Side-chain changes in a minibinder for aminopyrimidine aminohydrolase

The binder covers a mostly helical surface on aminopyrimidine aminohydrolase from Bacillota, where aromatic and small nonpolar side chains lie among polar and charged ones. It is a 63-residue minibinder that faces this surface with two helices, two strands and the loop between those strands. All structures and shifts in binding described here are computed, and none has been checked by experiment.

Target sequence: MKLSKRLYACAQTLWPRYLQHPFVREMAEGTLPVEKFRFYMLQDSIYLRDYMKILAAILLKSDDFEEMRFLCGEMSNTIEETFRTHIPYMKQLGIPEAELRETAAHIDNSAYTQYMLCTAQAGDVLTGLVLLLNCSWSYAYIAEKMAERYAGAVGRESYSAWFSAYLSVSYRQANQALIDRIDGMAGDIREERVRQLCEIFEKCCLFELRFWDAVYAGKNDTERF

Starting binder sequence: NEAKIKAKANYLRFLYHLLVDMQKAYAAGKRYGPWGIEYSEEAIKAQQKIVDEAAEDLREAMQ

Modelled complex:
């Protein structure tokens, strides 16, 4: 059985909870307060900056030119998402560039990316790719399931653009390429190794759920101090 | 079964609106949109194929 199918099965304890999360549900309904979406955009942009560093840590572990080529492609996709999506959309929301520089990562955002970075540094390339897969695949999963559940009334100020992006051909192809790379690299690995990777993947799923909680709160906990 | 048909119909409608948006943007000379959506002839053809497959899936579910 393919590793990706085992990872998908592991995720089914948590990914359905993303669909029930008030941030995701209110985005799909078009009722999410814009201030919560602003905070999400800031935190997601910080996350992507750390995601680049995680990709670099994985790249340092690779000795194969085709594998390096794939990883460079993933880094390019991440930086292009920043410049083509996050920066223009934050400008549309009235978020000045200085605000992004001055915004601290929420503690659960940092916990997520620091777990990923530490695990990528300690593990092999396959471990690193499994770490990347949760946010990549779960966003496609959310977009698909919410498009199925909601009629999708498209207004000028709706969040339908978020769902369109994560259902786009380019996103689906990039996510599938990551899945295919993971499955090709895994081959016939031992059940013990599969369980280890499933545990890592499930932790990423839990951190993602906490990330949704954090952005729905709409403020950084460190600001209490 | 009716919930399944409704889900497939919702999905098809969303995918179709995305296709129309891509076609309009491409005709207007745009090559990339918000959220990194690519507006190219290749991307539009791939999206059309996805729409056609979702339409067939809906038709099969309705039989």
């Amino acid at each position: 059985m393919k590793l990706s199918k085992r990872l998908y099965a592991c995720a089914q304890t948590l990914w359905p909870r993303y669909l029930q999360h008030p941030f995701v549900r209110e985005m799909a309904e078009g009722t999410l307060p814009v201030e919560k979406f602003r905070f999400y955009m800031l935190q997601d942009s910080i996350y992507l900056r750390d995601y680049m560093k995680i990709l670099a840590a994985i790249l340092l572990k690779s000795d194969d030119f085709e594998e390096m080529r794939f990883l460079c492609g993933e880094m390019s996709n991440t930086i292009e998402e920043t410049f083509r999506t996050h920066i223009p959309y934050m400008k549309q929301l009235g978020i000045p560039e200085a605000e992004l520089r001055e915004t601290a990562a929420h503690i659960d955002n940092s916990a997520y990316t620091q777990y990923m970075l530490c695990t990528a540094q300690a593990g092999d390339v396959l471990t690193g790719l499994v770490l990347l897969l949760n946010c990549s695949w779960s966003y496609a999963y959310i977009a698909e399931k919410m498009a199925e559940r909601y009629a999708g009334a498209v207004g000028r100020e709706s969040y339908s653009a978020w769902f369109s992006a994560y259902l786009s051909v380019s996103y689906r192809q990039a996510n599938q390429a990551l899945i295919d790379r993971i499955d090709g690299m895994a081959g016939d690995i031992r059940e013990e190794r599969v369980r280890q990777l499933c545990e890592i993947f499930e932790k990423c799923c839990l951190f993602e759920l906490r990330f949704w909680d954090a952005v729905y709160a709409g403020k950084n906990d460190t600001e209490r101090f | 079964n009716e919930a399944k048909i409704k889900a497939k119909a919702n999905y098809l409608r969303f995918l179709y609106h995305l296709l129309v948006d891509m076609q309009k943007a491409y005709a207007a000379g745009k090559r990339y949109g918000p959220w990194g959506i690519e507006y190219s002839e290749e991307a539009i053809k791939a999206q059309q194929k996805i729409v056609d497959e979702a339409a067939e899936d809906l038709r099969e579910a309705m039989q």

Each mutant is made from the template, meaning the best design so far, and compared with it. The starting binder is the first template.

1. Is the Ile50→Asn mutant a stronger or weaker binder than the template? Prediction: Weaker. Ile50, in the binder's second helix, rests against the target's Arg172. With asparagine there, the binder cannot be placed reliably, so its new contacts are unknown. Arginine has a hydrocarbon stretch below its charged tip, which probably suits isoleucine better than a small polar amide. The template keeps Ile50.

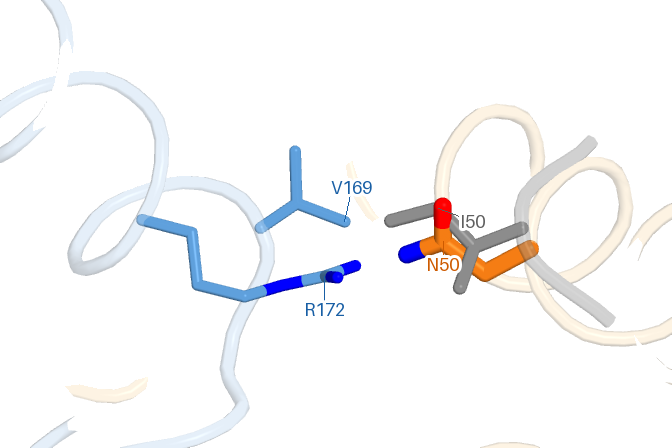
Ile50→Asn is shown with the old side chain in gray, the new one in orange, and target residues Val169 and Arg172 in blue. Here and below, any dashes link polar atoms that lie close in one sampled model; the text counts only contacts that most of the models share.

2. What is the consequence of Asn10→Leu for binding? Prediction: Decline. Asn10, in the binder's first helix, touches target Glu148 and Ala151 and forms a hydrogen bond to the Glu148 backbone. The mutant has no dependable modelled position. Leucine is similar in size, but its side chain cannot form that bond, a likely reason for the loss. Asn10 stays.

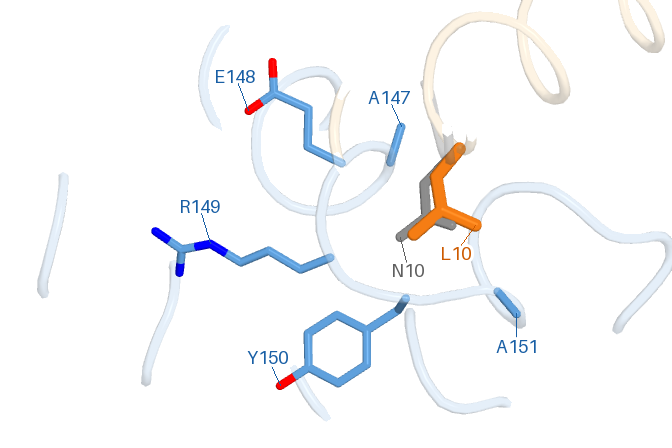
Asn10→Leu is shown beside the target stretch from Ala147 to Ala151.

3. Does binding to the target drop with Gln47→Val? Prediction: Yes, it drops sharply. Gln47, in the binder's second helix, lies against target Val169, and the mutant's placement is uncertain. A second valine might seem a natural partner, but it is shorter than glutamine, lacks its polar tip and is less comfortable in a helix. Any of these could matter, and the change is set aside.

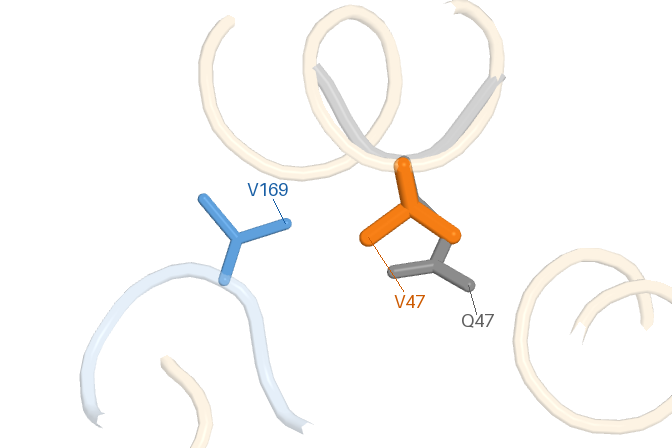
Gln47→Val is shown near target Val169, with the mutant overlaid on the template's pose.

4. Would Tyr11→His strengthen the binder's grip on the target? Prediction: No, it weakens the grip greatly. From the binder's first helix, Tyr11 contacts target Glu144, Glu148 and Leu167 and forms a hydrogen bond with Arg172. No trustworthy complex emerges with histidine. Its smaller ring presumably cannot both cover that surface and reach the arginine, and Tyr11 remains.

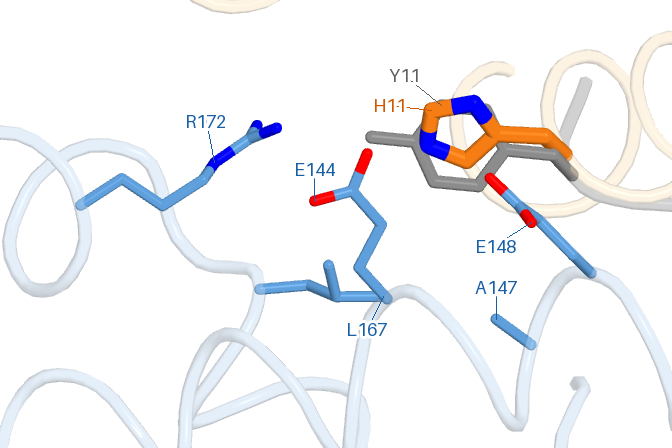
Tyr11→His is shown among target Glu144, Ala147, Glu148, Leu167 and Arg172.

5. Does the Trp35→Phe mutant bind more strongly or more weakly than the template? Prediction: More strongly. Trp35, in the binder's loop, sits in a largely nonpolar pocket formed by target Phe37, Met41, Thr85, Tyr89, Ala161, Trp162 and Ala165. Phenylalanine keeps most of these partners, trading Phe37 and Thr85, including a backbone hydrogen bond to the latter, for His86 and Tyr166. Elsewhere, binder Leu18 and Pro34 gain contact with target Ala161 or Ser164, the leucine meeting the serine and the proline the alanine, while binder Gln47 leaves target Val169. The smaller ring may let the loop settle more comfortably. This mutant becomes the template.

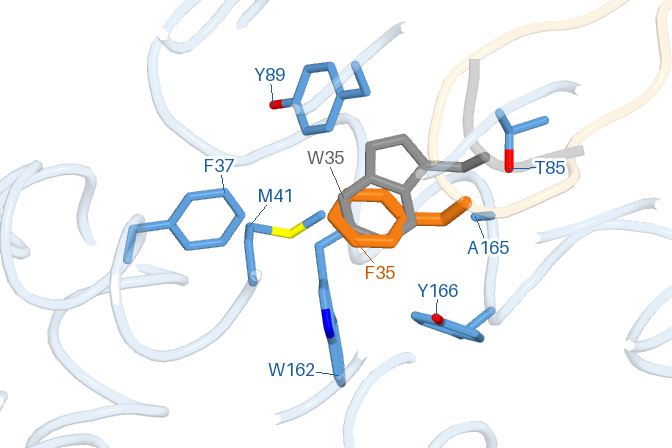
Trp35→Phe is shown with target Phe37, Met41, Thr85, Tyr89, Trp162, Ala165 and Tyr166.

6. How would you sum up the effect of Ala43→Thr on binding? Prediction: Improvement. Ala43, in the binder's second helix, only grazes target Val169, whereas threonine sits against it. Binder Gln47 also gains a hydrogen bond to that valine's backbone, and binder Leu18 reaches target Leu167, though binder Ile37 loses target Ser164. The modest extra bulk seems to fill a gap. Thr43 is carried forward along with Phe35.

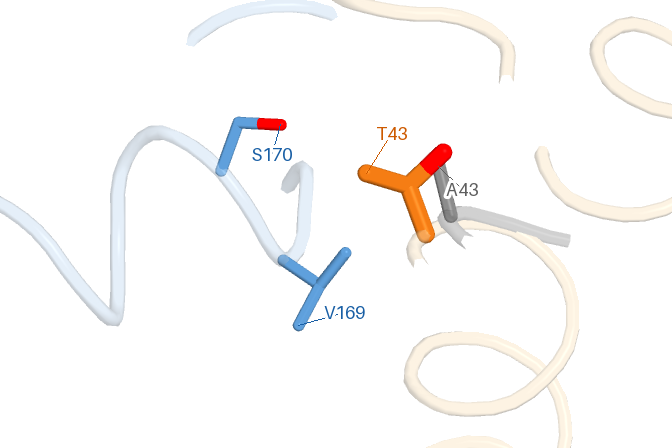
Ala43→Thr is shown next to target Val169 and Ser170.

7. Does binding fall in the Ala7→Met mutant? Prediction: Yes, it falls. Ala7, in the binder's first helix, touches target Glu148, and methionine finds no additional partner. Binder Phe35 gains a backbone hydrogen bond to target Thr85, while binder Gln47 loses its bond to the backbone of target Val169. The longer side chain may nudge the whole binder, though this exchange does not clearly explain the decline. The template retains Ala7.

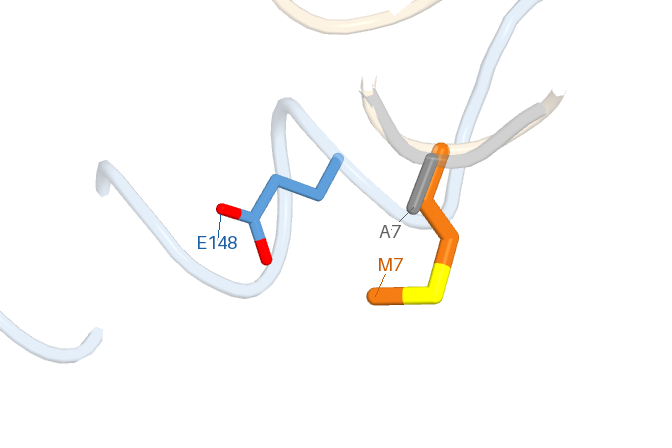
Ala7→Met is shown beside target Glu148.

8. Would Gln47→Tyr tighten the binder's hold? Prediction: No, it loosens the hold considerably. In the current template, Gln47 reaches from the second helix to form a hydrogen bond with the backbone of target Val169. The tyrosine mutant cannot be positioned with confidence. Since both valine and a bulky aromatic ring fare badly here, the site appears to suit glutamine's combination of length, flexibility and a polar end. Gln47 is kept.

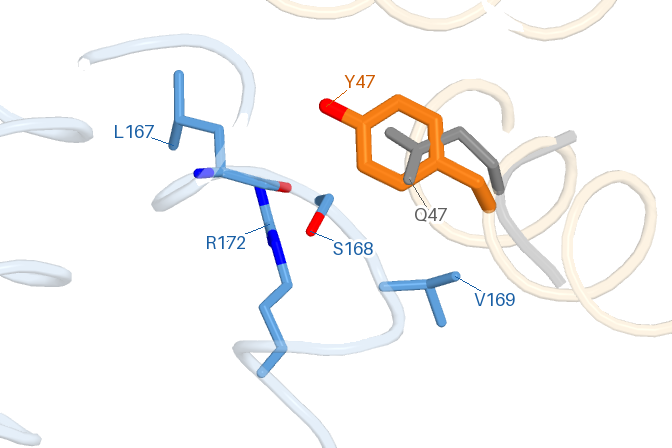
Gln47→Tyr is shown with target Leu167, Ser168, Val169 and Arg172, with the mutant overlaid on the template's pose.

9. Is the Leu15→Glu mutant a stronger or weaker binder than the template? Prediction: Much weaker. Leu15, in the binder's first helix, only brushes target Leu167 and Arg172, and the mutant yields no reliable arrangement. Such light contacts do not account for so large a loss. Leucine may support the binder's own fold, or a charge may be costly in this partly sheltered spot. Leu15 stays.

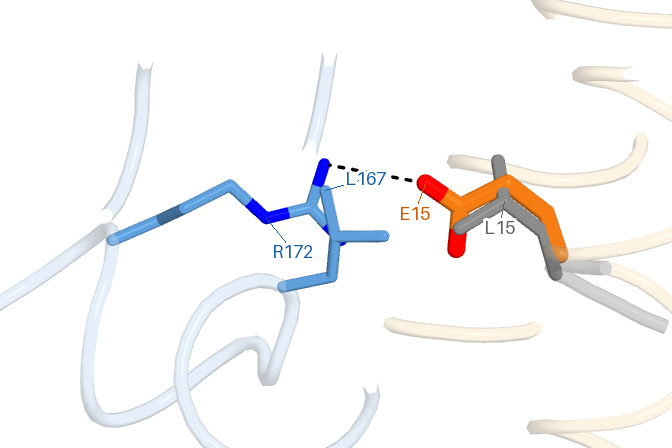
Leu15→Glu is shown near target Leu167 and Arg172.

10. What does Tyr16→Glu mean for binding? Prediction: Improvement. Neither side chain makes lasting contact with the target from this position in the binder's first helix. The one gain lies elsewhere, where binder Gln47 now touches target Ser168. The benefit is probably indirect, perhaps because glutamate suits an exposed helical site, but the contacts leave the cause open. Glu16 joins Phe35 and Thr43 in the template.

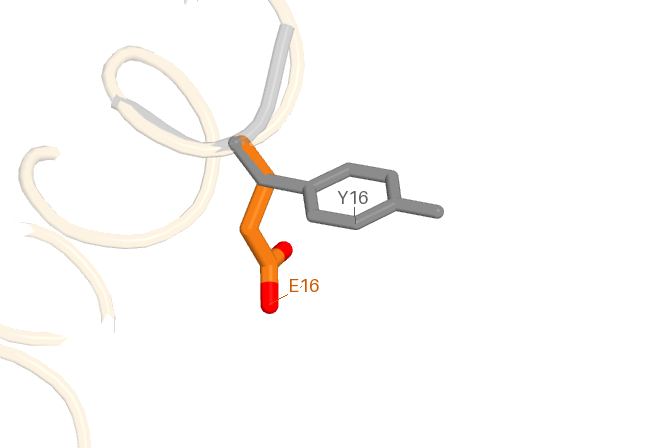
Tyr16→Glu is shown with no target residue close enough to be drawn.

11. Does binding drop with Glu38→Arg? Prediction: No, it holds about steady. On the binder's second strand, glutamate and arginine alike just skim target Ser170. A hydrogen bond that the template makes between binder Tyr32 and target Arg84 disappears without evident cost. Tolerance of a full charge reversal suggests that this position contributes little to the interface. With no clear gain, Glu38 remains.

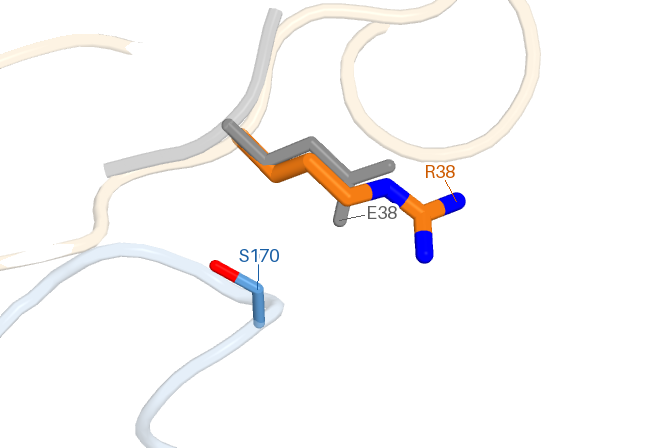
Glu38→Arg is shown beside target Ser170.

12. Would Ala7→Gly strengthen the binder's grip? Prediction: No, binding stays roughly where it was. Removing the methyl group from this first-helix site leaves only a faint contact with target Glu148, and binder Tyr32 again loses its hydrogen bond to target Arg84. Taken with the methionine mutant, this suggests that staying small matters more here than touching the target. The template is unchanged.

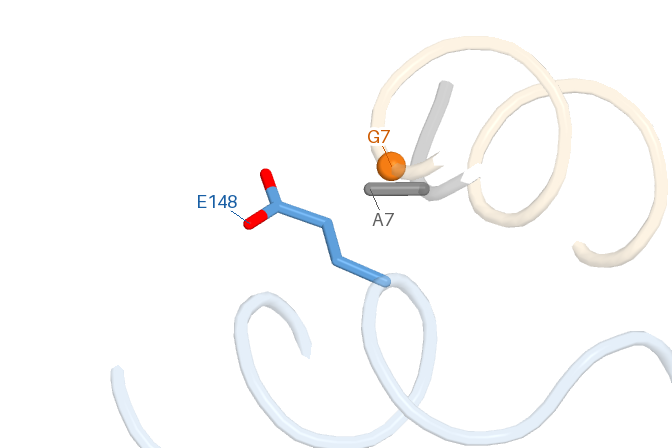
Ala7→Gly is shown next to target Glu148.

13. Does Pro34→Gln make a stronger or weaker binder than the template? Prediction: Weaker. Pro34 ends the binder's first strand and lies against target Tyr89 and Ala161. Glutamine keeps both contacts and adds a hydrogen bond to target Gln92, while binder Tyr11 loses touch with target Leu167. Proline restricts the backbone and may hold the neighboring Phe35 ready for its pocket, a benefit that an extra hydrogen bond need not replace. Pro34 is retained.

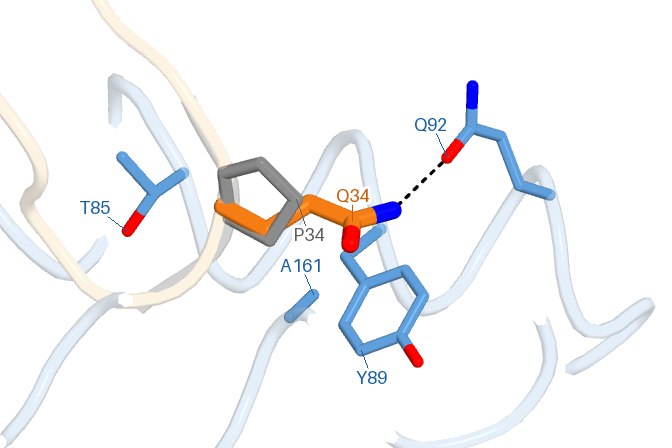
Pro34→Gln is shown with target Thr85, Tyr89, Gln92 and Ala161.

14. How would you sum up the effect of Thr43→Leu on binding? Prediction: Steep decline. Thr43, in the binder's second helix, rests on target Val169, whereas the leucine mutant has no convincing placement. Together, the residues tried here suggest a narrow size window: alanine scarcely reaches, threonine fits and leucine crowds the site. Threonine's hydroxyl may also play a part. Thr43 stays.

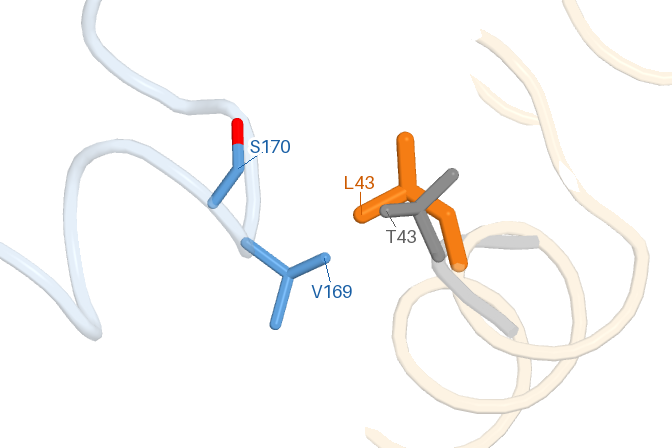
Thr43→Leu is shown near target Val169 and Ser170.

15. Does binding fall with Asn10→Glu? Prediction: Yes, it falls. In the binder's first helix, Asn10 touches target Glu148 and forms a hydrogen bond to its backbone. Glutamate gives up both interactions and contacts target Ala151 instead. Its charged side chain, like leucine's nonpolar one, cannot donate a hydrogen bond, which could explain both results, and repulsion from target Glu148 may add to the cost. The template keeps Asn10.

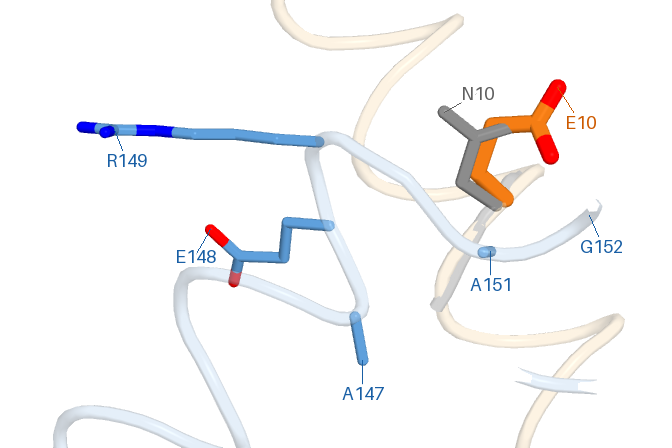
Asn10→Glu is shown among target Ala147, Glu148, Arg149, Ala151 and Gly152.

The best design in the series is the Tyr16→Glu/Trp35→Phe/Ala43→Thr mutant. It is predicted to bind far better than the starting binder, and its interface is modelled with confidence.

Final binder sequence: NEAKIKAKANYLRFLEHLLVDMQKAYAAGKRYGPFGIEYSEETIKAQQKIVDEAAEDLREAMQ

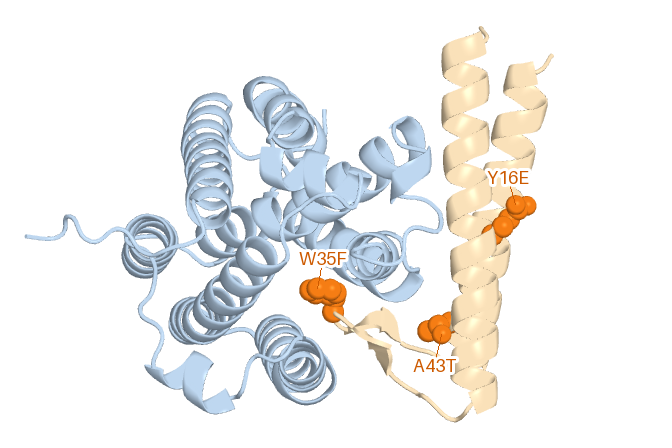
The whole final complex is shown with the target in pale blue, the binder in pale orange, and the side chains from Tyr16→Glu/Trp35→Phe/Ala43→Thr as orange spheres.

What, then, does this target want from a binder? In the binder's loop, the predictions favor phenylalanine over tryptophan at position 35 for the pocket around target Met41, Tyr89, Trp162 and Tyr166, with a rigid proline just before it. Next door, the backbone of binder Gly36 forms a hydrogen bond to target Thr85.

Along the binder's first helix, they favor a small residue at 7, asparagine at 10 for the backbone of target Glu148, and tyrosine at 11 to reach target Arg172. Leucine at 15 and glutamate at 16 are preferred despite little or no direct contact. Binder Phe14 and Leu18 cover the surface around target Ser164 and Leu167, although no mutant tests them.

The binder's second helix gathers around target Val169 and Arg172, where the predictions favor compact threonine at 43, flexible polar glutamine at 47 and nonpolar isoleucine at 50. Across the binder, they argue against extra bulk at 7 or 43, losing the amide at 10 or 47, histidine at 11, a negative charge at 15, glutamine in place of proline at 34, and a small polar side chain at 50.